# Antibody substitutions against a Pseudomonas NIPSNAP family protein

The target is a NIPSNAP family protein from Pseudomonas: MITCHVRYIIDPYQLDAFERYARAWIPVVTKMGGQHHGYFLPAEGANNVAYCLFSFSSFADYERYRQETAVDPECVRLVEDASELKFIVSYERSFLRPLLG

The starting antibody Fv, numbered sequentially along each chain, is: VH: EVQLQQSGAELVRPGALVKLSCKASGFDIKHRSIHWVKQRPEQGLEWIGRIFALFEFIIYDPKFQGKASITADTSSNTAYLQLSSLTSEDTAVYYCARDVRKKKPFNIAYWGQGTSVTVSS VL: DIQMTQSPASLSVSVGETVTITCRASENINNRLAWYQQKQGKSPQLLVYAASNLADGVPSRFSGSGSGTQYSLKINSLQSEDFGNYYCQHNKKGSLMTFGGGTKLEIK

All structures and binding outcomes here are computational predictions, and none has been measured.

## Round 1: heavy-chain Lys50 and His58, light-chain Ser94

With lysine in place of heavy-chain Arg50, histidine in place of heavy-chain Ile58 and serine in place of light-chain Gly94, the design scores about level with the start, which remains the running best.

The antibody docks differently. Arg50 forms a salt bridge with target Asp81 but lies against the like-charged target Arg77, whereas Lys50 pairs with target Glu80. Ser94 also hydrogen-bonds to Glu80, and position 58 stays peripheral. The new polar contacts apparently just offset those lost.

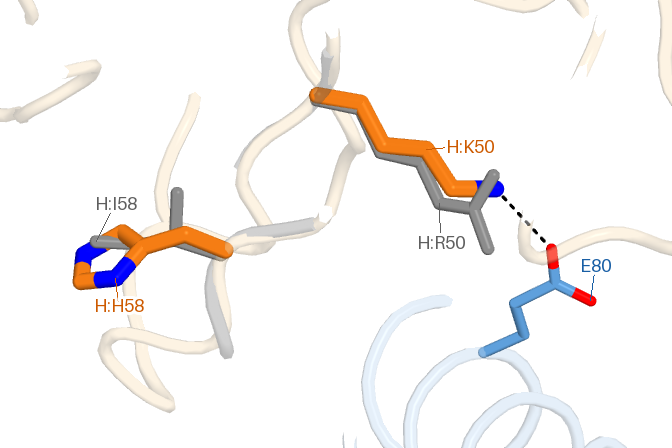
Heavy-chain Lys50 and His58 with target Glu80, the old binder overlaid on the new pose (old side chains gray, new orange, target blue). These views use one predicted model apiece and draw its polar contacts as dashes; the text goes by what most predictions agree on, which may be fewer bonds.

## Round 2: heavy-chain Tyr52, light-chain Arg95 and Pro96

Tyrosine in place of heavy-chain Phe52, arginine in place of light-chain Ser95 and proline in place of light-chain Leu96 send computed binding sharply down.

No reliable pose emerges. Phe52 rests against target Glu74 and Arg77, where an added hydroxyl may not fit. The light-chain positions make little contact, but proline could distort their loop, so the cause is unresolved.

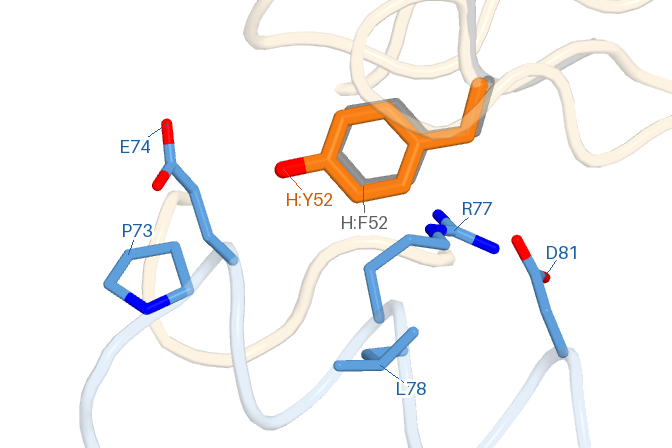
Tyrosine in place of heavy-chain Phe52, with target Glu74, Arg77 and Leu78.

## Round 3: heavy-chain Ile101, light-chain Thr95

The variant with isoleucine in place of heavy-chain Arg101 and threonine in place of light-chain Ser95 scores below the running best.

Arg101 lies against target Val76, and Ser95 grazes target Glu84. Both replacements branch close to the backbone and might strain their loops, but the docking is too uncertain to tell.

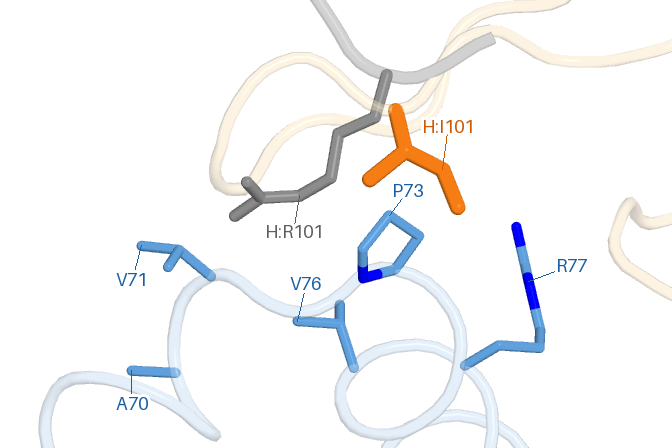
Isoleucine in place of heavy-chain Arg101, with target Val71, Pro73 and Val76.

## Round 4: heavy-chain Met34, His57 and Leu101

With methionine in place of heavy-chain Ile34, histidine in place of Phe57 and leucine in place of Arg101, the modelled interaction gets stronger. This becomes the running best.

Phe57 covers a largely hydrophobic target patch including Tyr21, Leu78, Leu85 and Phe87. His57 keeps Leu85 and adds a hydrogen bond to target Asp81, while heavy-chain Phe55 takes over much of the patch as the pose shifts. Leu101 touches target Pro73 as well as Val76, a plausible match of nonpolar surfaces. Position 34 makes no steady contact. Heavy-chain His31 loses its hydrogen bond to target Glu74, and no single substitution can be credited with the gain.

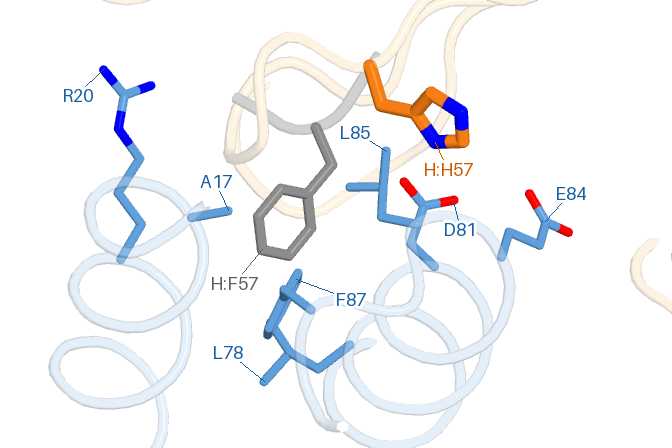
Histidine in place of heavy-chain Phe57, with target Arg20, Leu78, Asp81, Leu85 and Phe87.

## Round 5: heavy-chain Gln33

Glutamine in place of heavy-chain Ser33 makes the antibody far less likely to bind, by the model.

Ser33 hydrogen-bonds to target Arg77, and the variant finds no dependable pose. Glutamine can also form hydrogen bonds, so its greater length is the likelier problem.

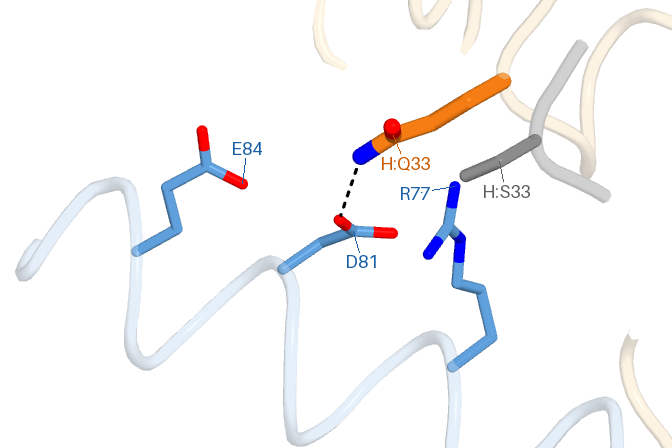
Glutamine in place of heavy-chain Ser33, with target Arg77, Asp81 and Glu84.

## Round 6: heavy-chain Asn54 and Gly99

Asparagine in place of heavy-chain Leu54, together with glycine in place of Asp99, is far inferior by the score.

The complex cannot be modelled with confidence. Leu54 hydrogen-bonds to target Arg20 through its backbone, which asparagine could in principle also do. Glycine, however, cannot replace the salt bridge from Asp99 to target Arg77, making that loss the more obvious suspect.

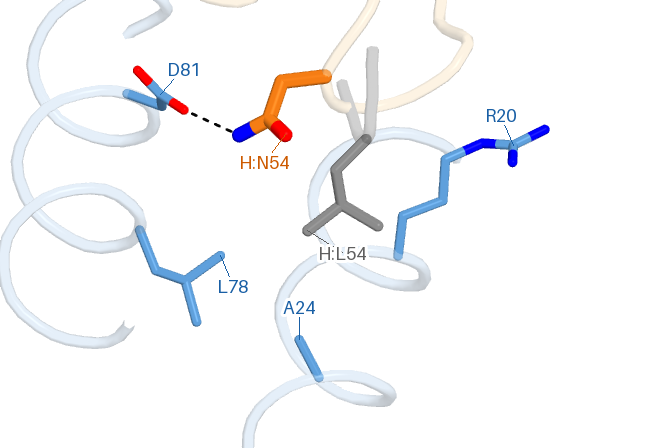
Asparagine in place of heavy-chain Leu54, with target Arg20, Ala24 and Leu78.

## Round 7: heavy-chain Trp50 and Glu54

Computed binding falls steeply with tryptophan in place of heavy-chain Arg50 and glutamate in place of Leu54.

In the running best, Arg50 forms salt bridges with target Asp81 and Glu84. Tryptophan removes that charge and adds bulk, while glutamate makes a nonpolar position acidic. Either could explain the lack of a settled pose.

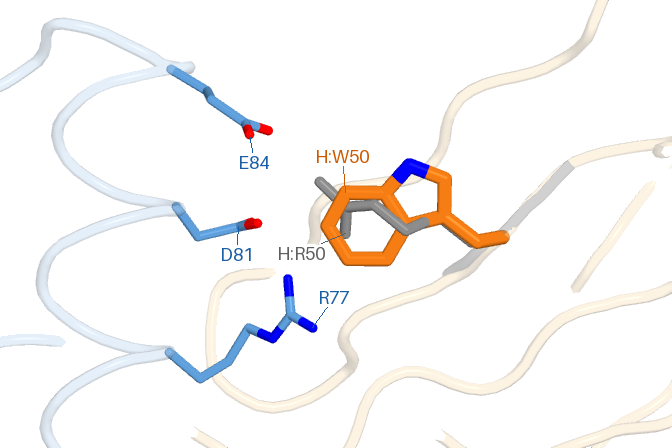
Tryptophan in place of heavy-chain Arg50, overlaid on the earlier pose, with target Arg77, Asp81 and Glu84.

## Round 8: heavy-chain Ile54, Arg104 and Leu106

With isoleucine in place of heavy-chain Leu54, arginine in place of Lys104 and leucine in place of Phe106, the design scores far below the running best.

The substitutions look conservative, yet the docking becomes unreliable. Lys104 only brushes the target, but Phe106 spans target Val76, Arg77 and Glu80. Leucine may cover that helical surface poorly, although its effect is not isolated.

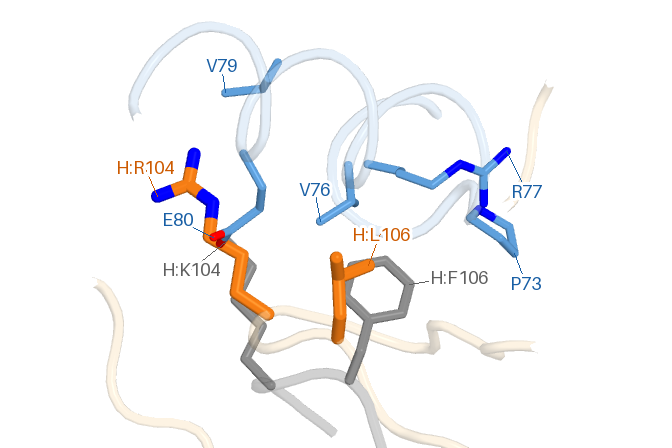
Heavy-chain Leu106 and Arg104, with target Val76, Arg77 and Glu80.

## Round 9: heavy-chain Ile55, light-chain Gln94

With isoleucine in place of heavy-chain Phe55 and glutamine in place of light-chain Gly94, the design scores far above the running best and replaces it.

Ile55 gives up much of the broad hydrophobic contact of Phe55, but stays against target Arg20 and Asp81. Its backbone takes over the hydrogen bond to Arg20 from heavy-chain Leu54. Gln94 reaches target Glu80, where glycine only skims Glu84. Heavy-chain His31 regains its hydrogen bond to target Glu74, and heavy-chain Phe52 meets target Leu78. The smaller residue may let the loop seat better, though either substitution could be responsible.

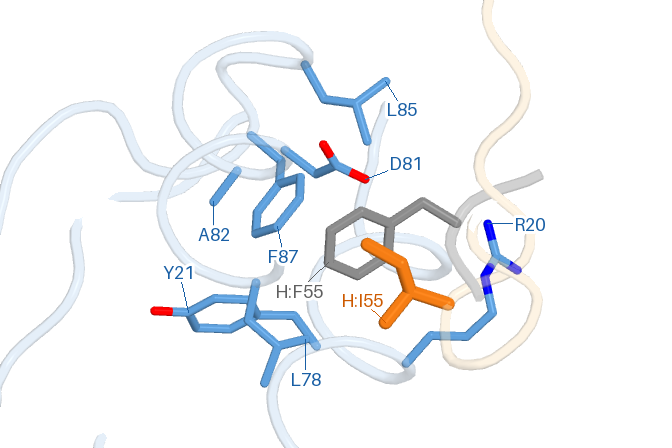
Isoleucine in place of heavy-chain Phe55, with target Arg20, Tyr21, Leu78 and Asp81.

## Round 10: heavy-chain Tyr52, Ala56 and Leu59

The modelled interaction gets much weaker with tyrosine in place of heavy-chain Phe52, alanine in place of Glu56 and leucine in place of Ile59.

No convincing pose remains. Phe52 sits against target Arg77 and Leu78, Glu56 lies against the oppositely charged target Arg20, and Ile59 has no steady contact. Tyr52 again accompanies a large loss, suggesting an unwelcome hydroxyl, but shortening Glu56 may also contribute.

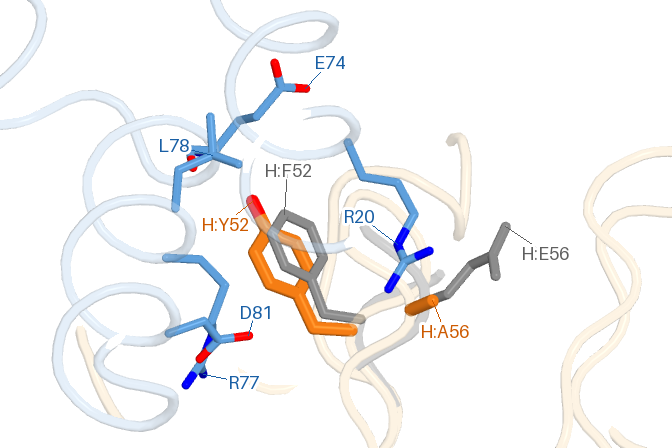
Heavy-chain Tyr52 and Ala56, overlaid on the earlier pose, with target Arg20, Arg77 and Leu78.

## Round 11: heavy-chain Ile101

Isoleucine in place of heavy-chain Leu101 is far inferior by the score.

Both isomers touch target Pro73 and Val76, so their contacts do not explain the drop. Nearby, heavy-chain Phe106 loses Pro73, although small contacts appear elsewhere. Branching near the backbone may disturb CDR-H3, which would also fit round 3.

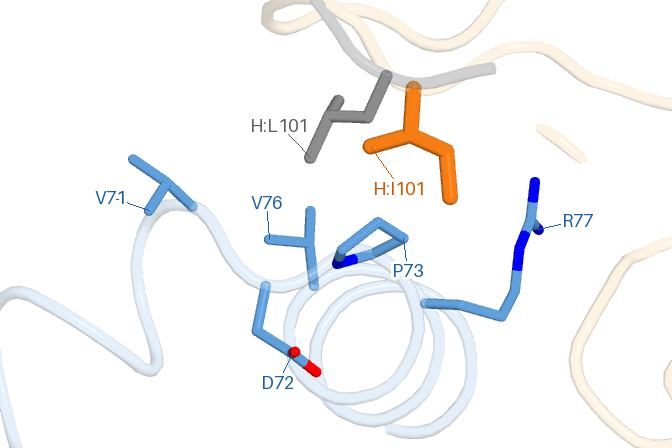
Isoleucine in place of heavy-chain Leu101, with target Val71, Pro73 and Val76.

## Round 12: heavy-chain Pro55 and Asn59

Proline in place of heavy-chain Ile55 and asparagine in place of Ile59 leave the antibody much less likely to bind, by the model.

Its placement becomes uncertain. Ile59 has no lasting target contact, whereas Ile55 makes the backbone hydrogen bond to target Arg20. Proline restricts the backbone and may bend CDR-H2 away from that partner.

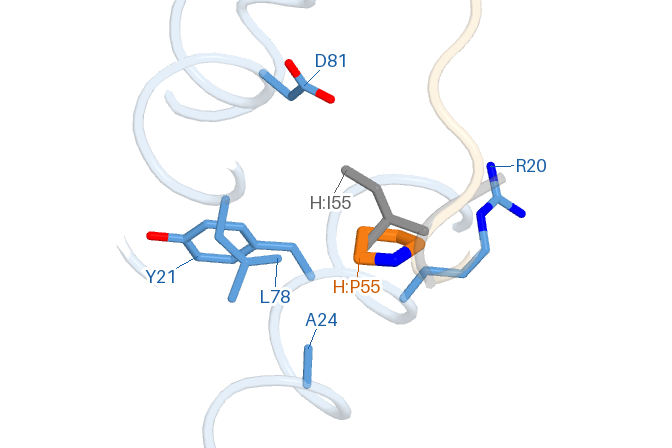
Proline in place of heavy-chain Ile55, overlaid on the earlier pose, with target Arg20, Leu78 and Asp81.

## Round 13: heavy-chain Pro55 and Gly99

With proline in place of heavy-chain Ile55 and glycine in place of Asp99, computed binding goes down heavily.

The pair threatens the bond to target Arg20 and removes the salt bridge to target Arg77, and no trustworthy pose results. Each substitution has accompanied an earlier large loss, but neither is tested alone.

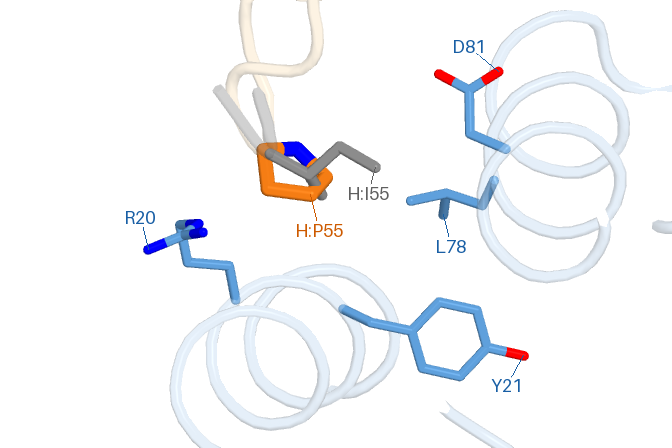
Heavy-chain Pro55, overlaid on the earlier pose, with target Arg20, Tyr21, Leu78 and Asp81.

## Round 14: light-chain Gly95

Glycine in place of light-chain Ser95 weakens the modelled interaction.

In the running best, Ser95 hydrogen-bonds to target Glu84, which glycine hardly reaches. Heavy-chain Arg50 gains a salt bridge to Glu84 while heavy-chain His57 loses contact with it. This exchange apparently does not make up for the missing hydroxyl.

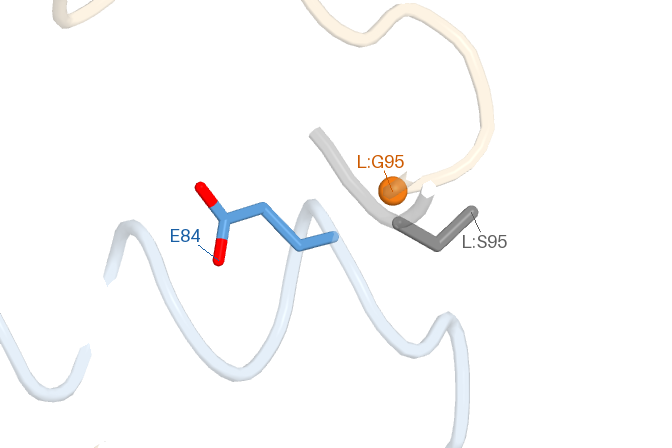
Glycine in place of light-chain Ser95, with target Glu84 and the old binder overlaid on the new pose.

## Round 15: heavy-chain Leu105

Leucine in place of heavy-chain Pro105 scores above the running best and is kept.

Neither residue touches the target steadily, so direct contacts do not account for the gain. Removing proline may relax CDR-H3 beside Phe106. Elsewhere, heavy-chain Ile55 trades contact with target Asp81 for the nonpolar Leu78.

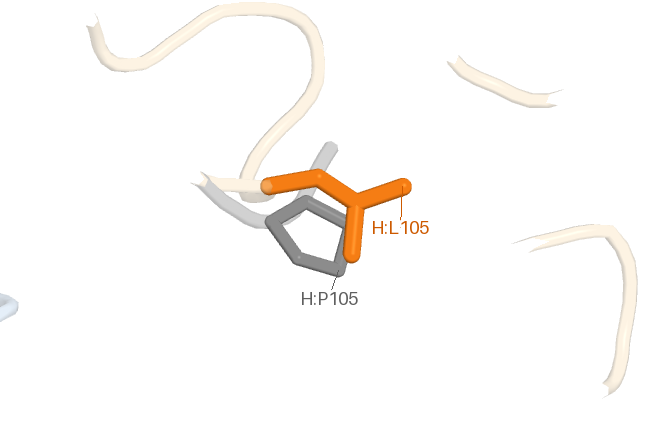
Leucine in place of heavy-chain Pro105, with no target residue close enough to draw.

## The final design and what the target favors

The best design overall comes from round 15 and scores far above the start, with a confidently predicted interface. It carries heavy-chain Met34, Ile55, His57, Leu101 and Leu105, plus light-chain Gln94.

Its sequence is: VH: EVQLQQSGAELVRPGALVKLSCKASGFDIKHRSMHWVKQRPEQGLEWIGRIFALIEHIIYDPKFQGKASITADTSSNTAYLQLSSLTSEDTAVYYCARDVLKKKLFNIAYWGQGTSVTVSS VL: DIQMTQSPASLSVSVGETVTITCRASENINNRLAWYQQKQGKSPQLLVYAASNLADGVPSRFSGSGSGTQYSLKINSLQSEDFGNYYCQHNKKQSLMTFGGGTKLEIK

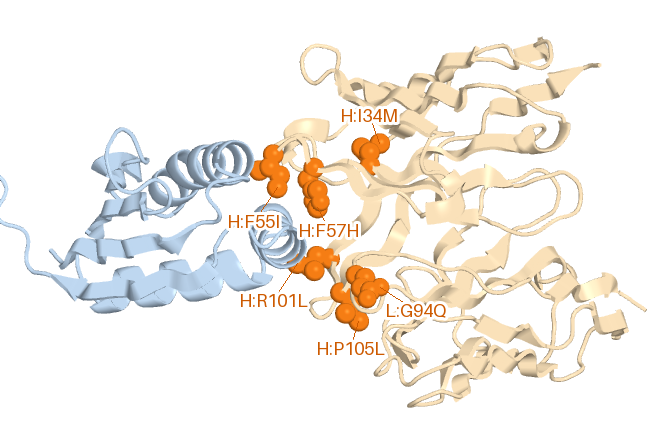
The final complex, with the target pale blue, the binder pale orange and side chains that differ from the start as orange spheres.

The predictions favor a heavy chain that surrounds target Arg77 with a small hydrogen-bonding residue (Ser33), an acid (Asp99) and aromatic rings (Phe52 and Phe106). The target's acids take polar or basic heavy-chain partners: His31 for Glu74, and Arg50 and His57 for Asp81. Heavy-chain Leu101 suits the nonpolar target surface of Val71, Pro73 and Val76, while heavy-chain Ile55 meets target Leu78 and offers its backbone to target Arg20. Light-chain position 95 is better as serine than glycine.

The clearest substitutions to avoid, each tested alone, are heavy-chain Gln33 and Ile101 and light-chain Gly95. Heavy-chain Tyr52, Pro55, Gly99 and replacements of Leu54 repeatedly accompany large predicted losses, though only in combinations. Precise side-chain shape appears to matter more to the model than broad hydrophobic coverage.